# Fitting a nanobody to the helices of 3-isopropylmalate dehydratase

On the largely helical surface of bacterial 3-isopropylmalate dehydratase considered here, nonpolar side chains lie close to charged ones. The chemical problem for a binder, in this case a nanobody, is to shield the former from water without stranding the latter. All structures and effects described are computed, and none has been confirmed by experiment.

The target sequence: MKRLFKGKAWKFGDCLDSGNINGVMAGVDPEFHKKVQPGDIIVAGINFGMGSSSENAPRSLKDAGIAAVIAESISNIYLRTLINLGLPAIECSGISQVVEEGDELEVNLESGEVRNLSNGAARRFAPFSDGTIAILDKGGLIPFLRETLARDEV

The starting nanobody: QVQLQESGGGLVQAGDSLRLSCAASGRTGNIKLMGWFRQAPGKEREFVAASALADAVADSVKGRFTISRNNAKNTVYLQMNSLKPEDTAVYYCVALELKRDPETGGLRFKAYWGQGTQVTVSS

Modelled complex:
């Protein structure tokens, strides 16, 4: 996984639950699966992934090739589930105020910065822990375990 | 040094439940992940479940197996419901200790394995 990457932003609102998110945002836009491209970035407001803990919705984002989810806040279970699937889940205060749909974002996971290349704005987020980075680098928890444990047990 | 002790295996019939336990002892302060792998006769060891940032289970056991962890006791549990003959295997507990390589400064994980506990599910 690249620690510095760019992607086109798709802007969504607040309080999105699993029904909204599943099928690659199908509960908000049934046609989004036709619009999104691998490497695109979801930008959302507060409480992304509220309520339900179904893995199907986070997995639909991963399978669509979403490079990151960046939101004002993300439910704890979604945050952890997305990271376990190898999809960076970023809580970034003020992000909705500086991003519009279609903007090109640059994300630096090492420095904890989101830069909007379309308008020059930037916002910061708390960098991921070393353990989280190790999981993301391998594309998720299961690939991480397979690689980490393969040489000892085979 | 970390030692892992599994318990709870046994012989059961299809449809039954079992709960496996794995207690870690020794220098456990830097254990970041505990989990379970299994190995059936003639097969490679395969992932079953892990407790880390969030819990994860293999697709083959999703909905039937649940992992949980008691951090105060450094113990991980695997609740196995609706057991099937294909679940027959030796179940191994694993723990990953996070270390920083003093020469490179990079992340390194050290794995500790239990001796395994047999689960046999008859039809």
């Amino acid at each position: 996984m690249k620690r510095l990457f760019k992607g086109k932003a798709w802007k969504f609102g607040d309080c999105l639950d699993s029904g909204n998110i599943n099928g690659v945002m199908a509960g908000v836009d049934p046609e989004f699966h036709k619009k999104v491209q691998p490497g695109d970035i979801i930008v959302a407001g507060i409480n992304f992934g509220m309520g339900s803990s179904s893995e199907n919705a986070p997995r639909s984002l991963k399978d669509a090739g979403i490079a990151a989810v960046i939101a004002e806040s993300i439910s704890n279970i979604y945050l952890r589930t997305l990271i376990n699937l190898g999809l960076p889940a970023i809580e970034c205060s003020g992000i909705s105020q500086v991003v519009e749909e279609g903007d090109e974002l640059e994300v630096n996971l090492e420095s904890g910065e989101v830069r909007n290349l379309s308008n020059g704005a930037a916002r910061r987020f708390a960098p991921f822990s070393d353990g989280t980075i190790a999981i993301l680098d391998k594309g998720g928890l299961i690939p991480f375990l397979r690689e980490t444990l393969a040489r000892d047990e085979v | 040094q970390v030692q892992l002790q599994e318990s709870g295996g046994g012989l059961v019939q299809a449809g039954d439940s079992l709960r496996l336990s794995c207690a870690a002892s020794g220098r456990t302060g830097n254990i970041k992940l505990m989990g379970w792998f299994r190995q059936a006769p003639g097969k490679e060891r395969e992932f079953v479940a892990a407790s880390a940032l969030a819990d994860a289970v293999a697709d083959s056991v999703k909905g039937r197996f649940t992992i949980s962890r008691n951090n105060a006791k450094n113990t991980v549990y695997l609740q196995m419901n609706s057991l099937k003959p294909e679940d027959t295997a030796v179940y191994y507990c694993v723990a990953l200790e996070l270390k920083r390589d003093p020469e490179t400064g990079g992340l390194r994980f050290k794995a500790y394995w239990g001796q395994g506990t047999q689960v046999t599910v008859s039809s």

Numbering is sequential along each chain and follows no antibody scheme. At the start, nanobody residues Leu33, Phe37, Phe47, Val94, Leu96, Phe109 and Trp113 cover the target's Ile142 to Leu149 stretch, while the CDR2 loop meets its Arg80, Ile83 and Asn84. Every change is made in the nanobody, and each mutant is built on and compared with the running best.

## 1. Positions 52, 98 and 107

With phenylalanine in place of Ala52 and isoleucine in place of both Leu98 and Leu107, the mutant is predicted to bind more tightly and becomes the running best. In CDR2, alanine only grazes the target's Leu141, whereas the ring lies against Gly131, Ile135 and Leu141. In CDR3, Ile98 brushes the target's Gly131, and Ile107 adds the target's Ile133 to an existing contact with Asp130. Greater nonpolar burial is a plausible cause, though no single change can be credited.

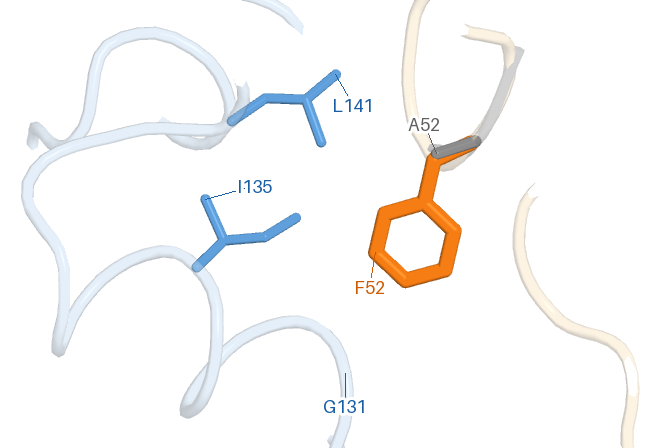
Phenylalanine (orange) in place of Ala52 (gray), with the target's Gly131, Ile135 and Leu141 (blue). Throughout, dashed lines are the polar contacts of just the one model drawn; the description keeps to bonds found in a majority of the models.

## 2. Position 53

Glutamate in place of Leu53 leaves predicted affinity about level, and the leucine stays. Leucine rests on the target's Arg80 and Ile83. Glutamate instead hydrogen-bonds to Ser129 and Thr132 and lies against Gly131 and Ile135, while the backbone of nanobody Ala54 loses its bond to the target's Asn84. The new interactions appear to balance those given up.

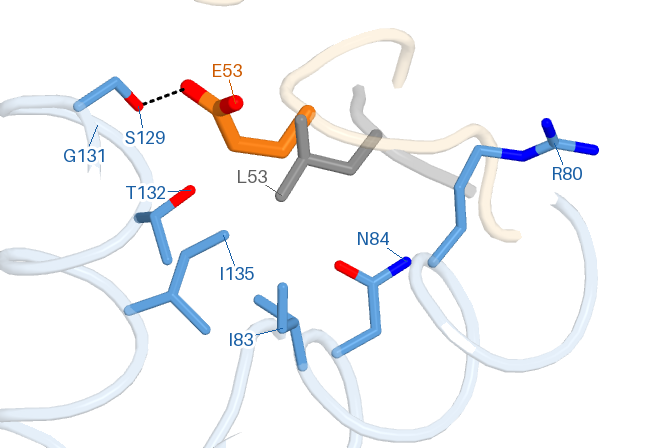
Glutamate in place of Leu53, with the target's Arg80, Ile83, Ser129 and Thr132 among the residues shown.

## 3. Positions 52 and 96

Glycine in place of Phe52, together with serine in place of Leu96, comes out far behind in the prediction and is discarded. The ring covered the target's Gly131, Ile135 and Leu141, and the CDR3 leucine met its Phe144. The mutant has no reliably modelled binding orientation, so its contacts cannot be read. Stripping nonpolar bulk from both loops probably removes too much support.

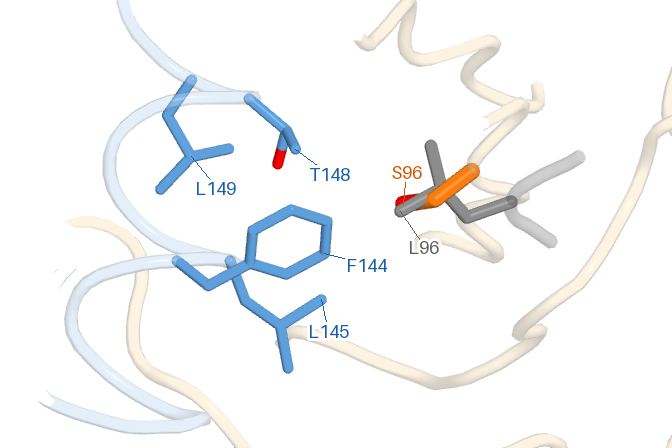
Serine in place of Leu96, near the target's Phe144, Leu145, Thr148 and Leu149.

## 4. Position 109

Predicted affinity is higher with valine in place of Phe109, and this mutant takes over as the running best. The smaller CDR3 side chain keeps the target's Phe144 and Thr148 but gives up Ala134. Nanobody Ile98 now reaches Phe144, and nanobody Arg100 forms a salt bridge with the target's Glu110, though near the like-charged Arg3. Nanobody Phe52 and Ile107 lose the target's Leu141 and Asp130, respectively. Removing the ring may let the loop settle more comfortably.

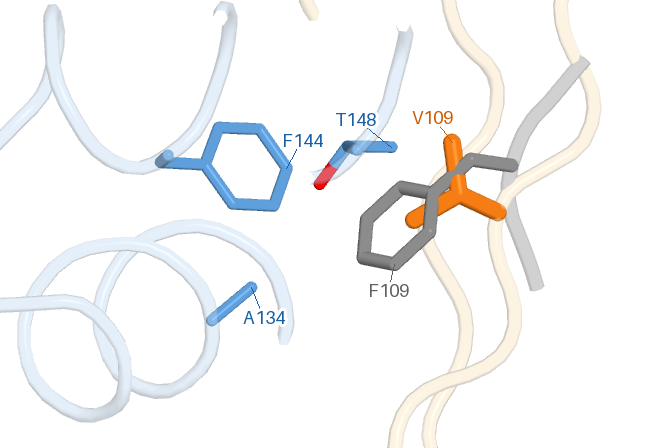
Valine in place of Phe109, with the target's Ala134, Phe144 and Thr148.

## 5. Positions 32 and 54

Aspartate in place of Lys32 and leucine in place of Ala54 come out ahead in the prediction, and both are carried forward. Position 32, in CDR1, makes no lasting contact in either form. Leu54 keeps the target's Arg80 and adds Thr81, but lacks alanine's backbone hydrogen bond to Asn84. Nanobody Ala56 gains the target's Ile142, while nanobody Lys62 loses its salt bridge to the target's Glu55. Extra packing may outweigh the polar losses, although the charge reversal could also contribute.

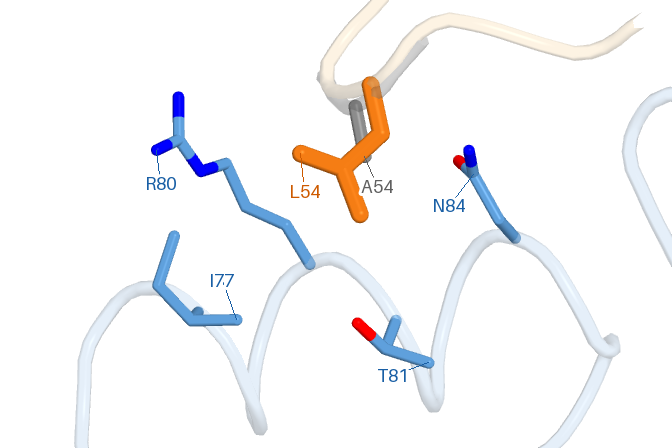
Leucine in place of Ala54, with the target's Ile77, Arg80, Thr81 and Asn84.

## 6. Position 99

Tyrosine in place of Lys99 is predicted to bind more weakly, so lysine is retained. Both side chains merely skim the target's Asp130. Elsewhere in CDR3, Ile107 gains the target's Asp130 and Ile133, but the backbone of Gly105 loses its hydrogen bond to the target's Arg3. That loss, or the removal of a positive charge near an aspartate, may be responsible.

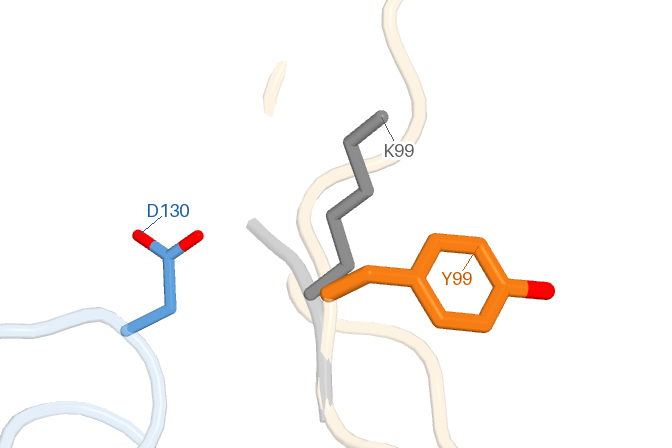
Tyrosine in place of Lys99, beside the target's Asp130.

## 7. Positions 56 and 107

Predicted affinity is lower with serine in place of Ala56 and threonine in place of Ile107, and neither is kept. Ser56 gives up alanine's packing on the target's Ile142 and only brushes Asn84 and Leu141. Thr107 touches the target's Ala134, as isoleucine does. Both changes put a hydroxyl near nonpolar surface, where shedding water can be costly, but their effects cannot be separated.

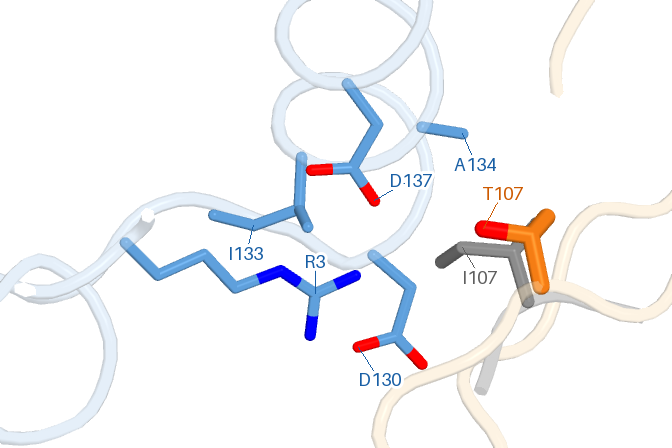
Threonine in place of Ile107, with the target's Asp130, Ile133 and Ala134 among the residues shown.

## 8. Positions 30 and 110

Glycine in place of Asn30 and aspartate in place of Lys110 make little difference to the prediction, and the running best stands. Neither nanobody position holds a steady contact before or after, which may be why even a charge reversal is tolerated.

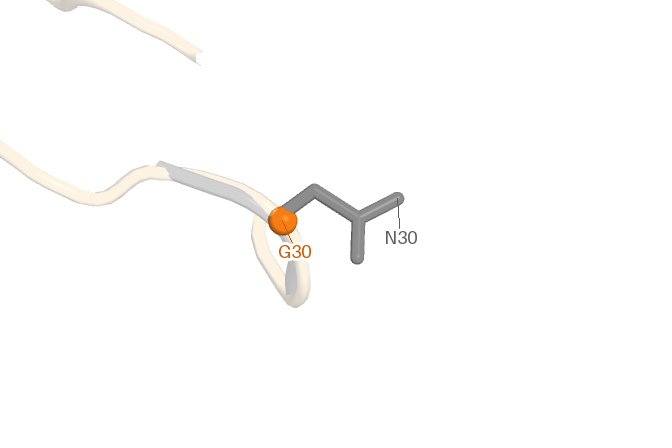
Glycine in place of Asn30, with no target residue close enough to draw.

## 9. Position 29

Aspartate in place of Gly29 is predicted to bind about as tightly as the running best and is not adopted. This CDR1 position engages the target in neither form, so the new carboxylate presumably stays in water.

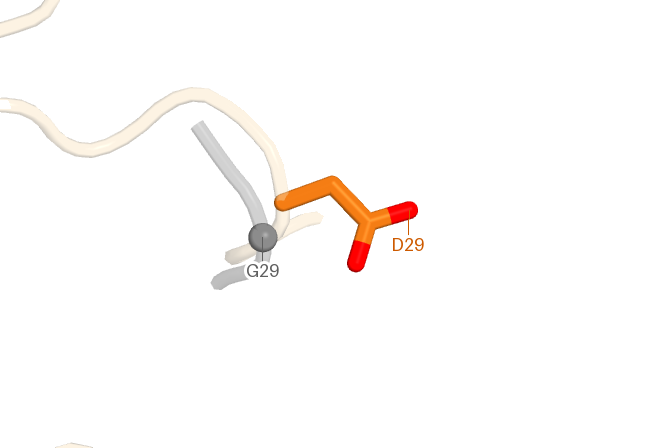
Aspartate in place of Gly29, with no target residue near enough to show.

## 10. Positions 99, 100 and 105

A mutant with glutamine in place of Lys99, glycine in place of Arg100 and tyrosine in place of Gly105 is predicted to bind much more weakly and is set aside. Gln99 still skims the target's Asp130, and the backbone hydrogen bonds from position 100 to Asp130 and from 105 to the target's Arg3 survive. What disappears is the arginine's packing on Asp130 and its salt bridges to both Asp130 and the target's Glu110. This is the likeliest cause, though the other changes may share in it.

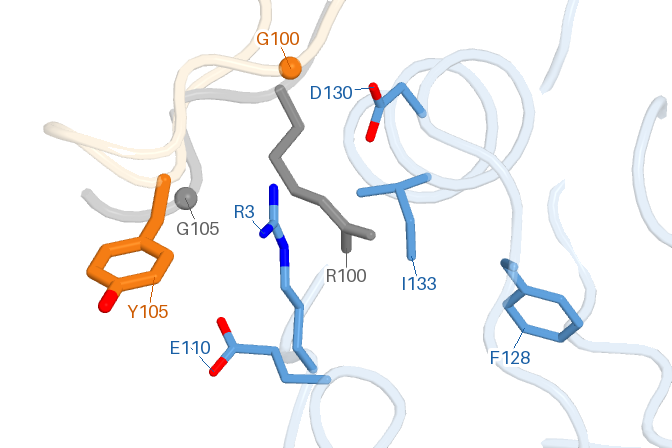
Glycine in place of Arg100 and tyrosine in place of Gly105, near the target's Arg3, Glu110 and Asp130.

## 11. Position 33

Phenylalanine in place of Leu33 comes out behind in the prediction, and leucine remains. Either CDR1 side chain rests on the target's Leu145, but with the ring present, nanobody Phe37 loses Leu145 and nanobody Ala56 loses the target's Ile142. The extra bulk seems to disturb neighbouring packing without reaching anything new.

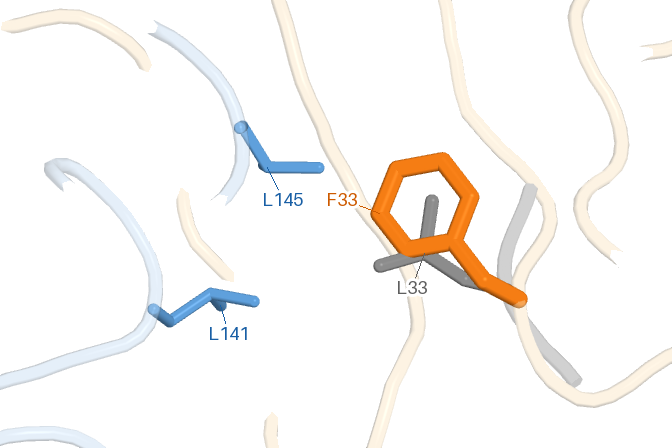
Phenylalanine in place of Leu33, with the target's Leu141 and Leu145.

## 12. Positions 54 and 100

With histidine in place of Leu54 and tyrosine in place of Arg100, predicted affinity is far lower, and the mutant is dropped. His54 keeps the target's Arg80 but loses Thr81. Tyr100 hydrogen-bonds to the target's Arg3, packs against Arg3, Asp130 and Ile133, and preserves the backbone bond to Asp130, yet a neutral ring cannot form the salt bridges. As in mutant 10, losing Arg100 accompanies a large decline, which suggests that its charge matters, though neither mutant isolates it.

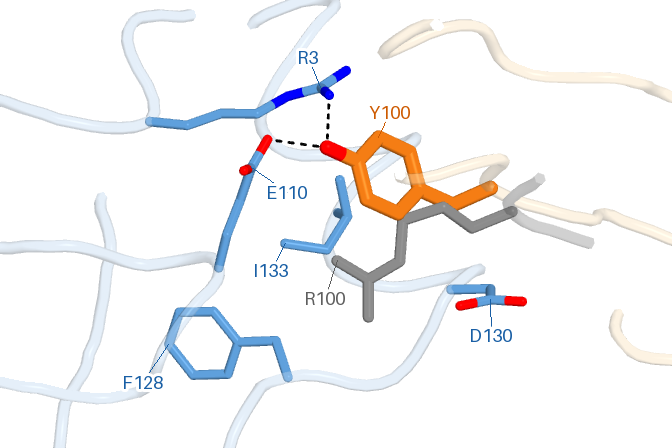
Tyrosine in place of Arg100, with the target's Arg3, Glu110, Phe128, Asp130 and Ile133.

## 13. Position 53

Valine in place of Leu53 is predicted to bind more weakly and is not carried forward. It still touches the target's Arg80, but loses the backbone hydrogen bond to that residue and the contact with Ile83. Nanobody Ala56 also leaves the target's Ile142. Since glutamate is tolerated here in mutant 2, reach may matter more than nonpolar character.

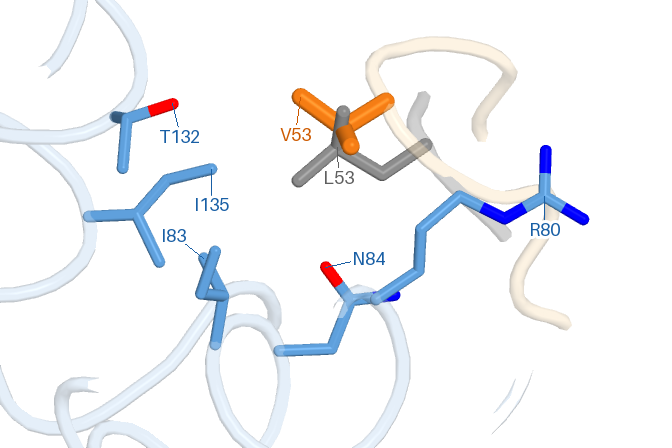
Valine in place of Leu53, with the target's Arg80, Ile83 and Asn84 among the residues shown.

## 14. Positions 103 and 108

Valine in place of both Glu103 and Arg108 leaves predicted affinity essentially unchanged, so the running best holds. These CDR3 positions have no persistent target partner in either form, and the valines apparently find nothing to bury themselves against.

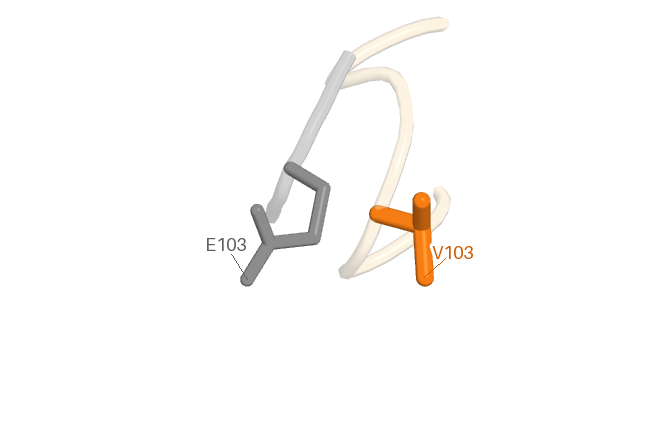
Valine in place of Glu103, with no target residue within drawing range.

## 15. Positions 56 and 97

Valine in place of Ala56, with lysine in place of Glu97, comes out roughly even in the prediction and is not adopted. Val56 adds the target's Leu141 to alanine's contact with Ile142, while nanobody Phe37 loses the target's Leu145. Position 97, in CDR3, forms no steady contact with either charge. The packing gained and lost may simply cancel.

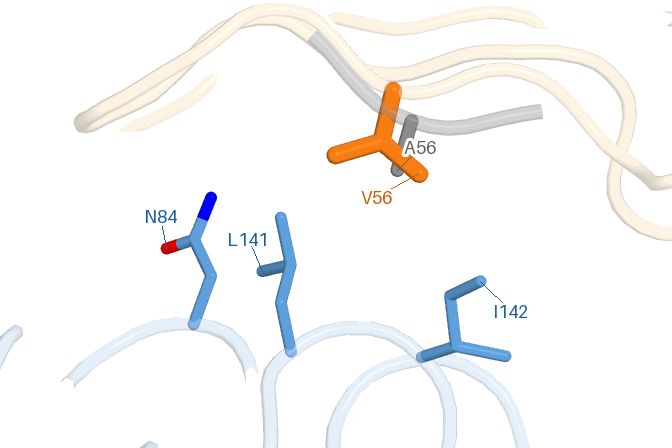
Valine in place of Ala56, with the target's Asn84, Leu141 and Ile142.

## 16. Positions 56 and 57

Valine in place of Ala56, paired with proline in place of Val57, is predicted to bind more tightly and becomes the running best. Position 56 trades the target's Ile142 for Leu141, position 57 gives up its glancing contact with Ile142, and nanobody Phe37 again loses the target's Leu145. These contacts do not explain the gain. Proline may restrain CDR2 in a useful shape, but it is never tried alone.

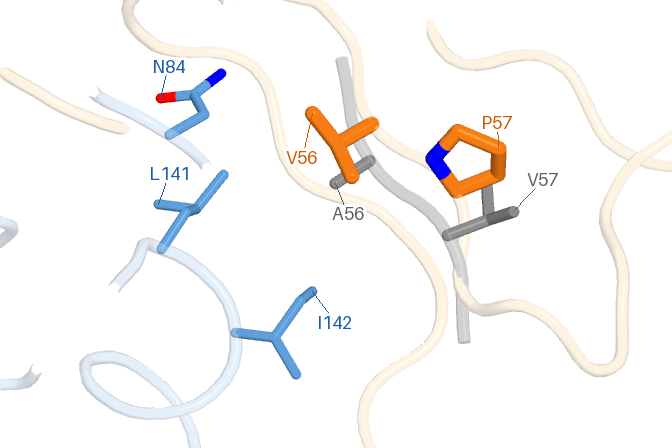
Valine in place of Ala56 and proline in place of Val57, near the target's Asn84, Leu141 and Ile142.

## What the target wants from a binder

Mutant 16 is the best design overall, with a confidently modelled interface and a predicted affinity far higher than at the start. It carries Asp32, Phe52, Leu54, Val56, Pro57, Ile98, Ile107 and Val109.

Its sequence: QVQLQESGGGLVQAGDSLRLSCAASGRTGNIDLMGWFRQAPGKEREFVAASFLLDVPADSVKGRFTISRNNAKNTVYLQMNSLKPEDTAVYYCVALEIKRDPETGGIRVKAYWGQGTQVTVSS

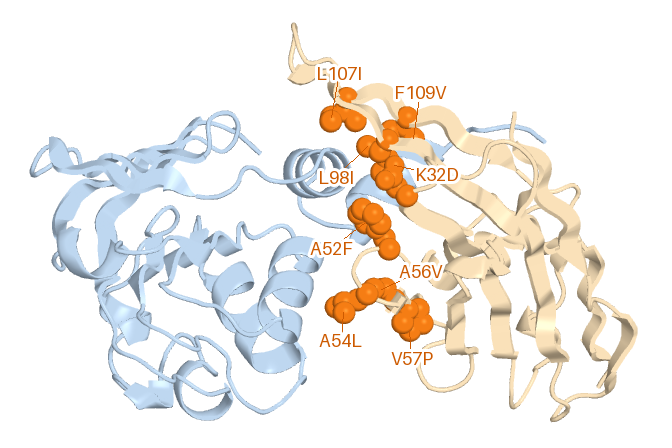
The final complex, with the target in pale blue, the nanobody in pale orange and side chains that differ from the start as orange spheres.

The predictions favor a well-fitted nonpolar cover for the target's Leu141 to Leu149 stretch. Nanobody Leu33, Val56, Val94, Leu96, Ile98 and Val109 supply aliphatic side chains, backed by the framework aromatics Phe37, Phe47 and Trp113. The favored CDR2 places a ring at 52 over the target's Gly131 and Ile135, leucines at 53 and 54 against its Arg80, and a proline at 57.

Around this core, the favored design pairs charges. Nanobody Arg100 bridges the target's Glu110 and Asp130, with Lys99 nearby, and framework Arg45 meets the target's Asp152.

The predictions argue against aromatic rings at nanobody positions 33, 99 and 109, and against shortening 53 to valine. On the evidence of combined changes, they also disfavor removing Arg100, shrinking 52 and 96 together, or placing hydroxyls at both 56 and 107. The changes tried at 29, 30, 103, 108 and 110, which make no steady contact with the target, offer no predicted advantage.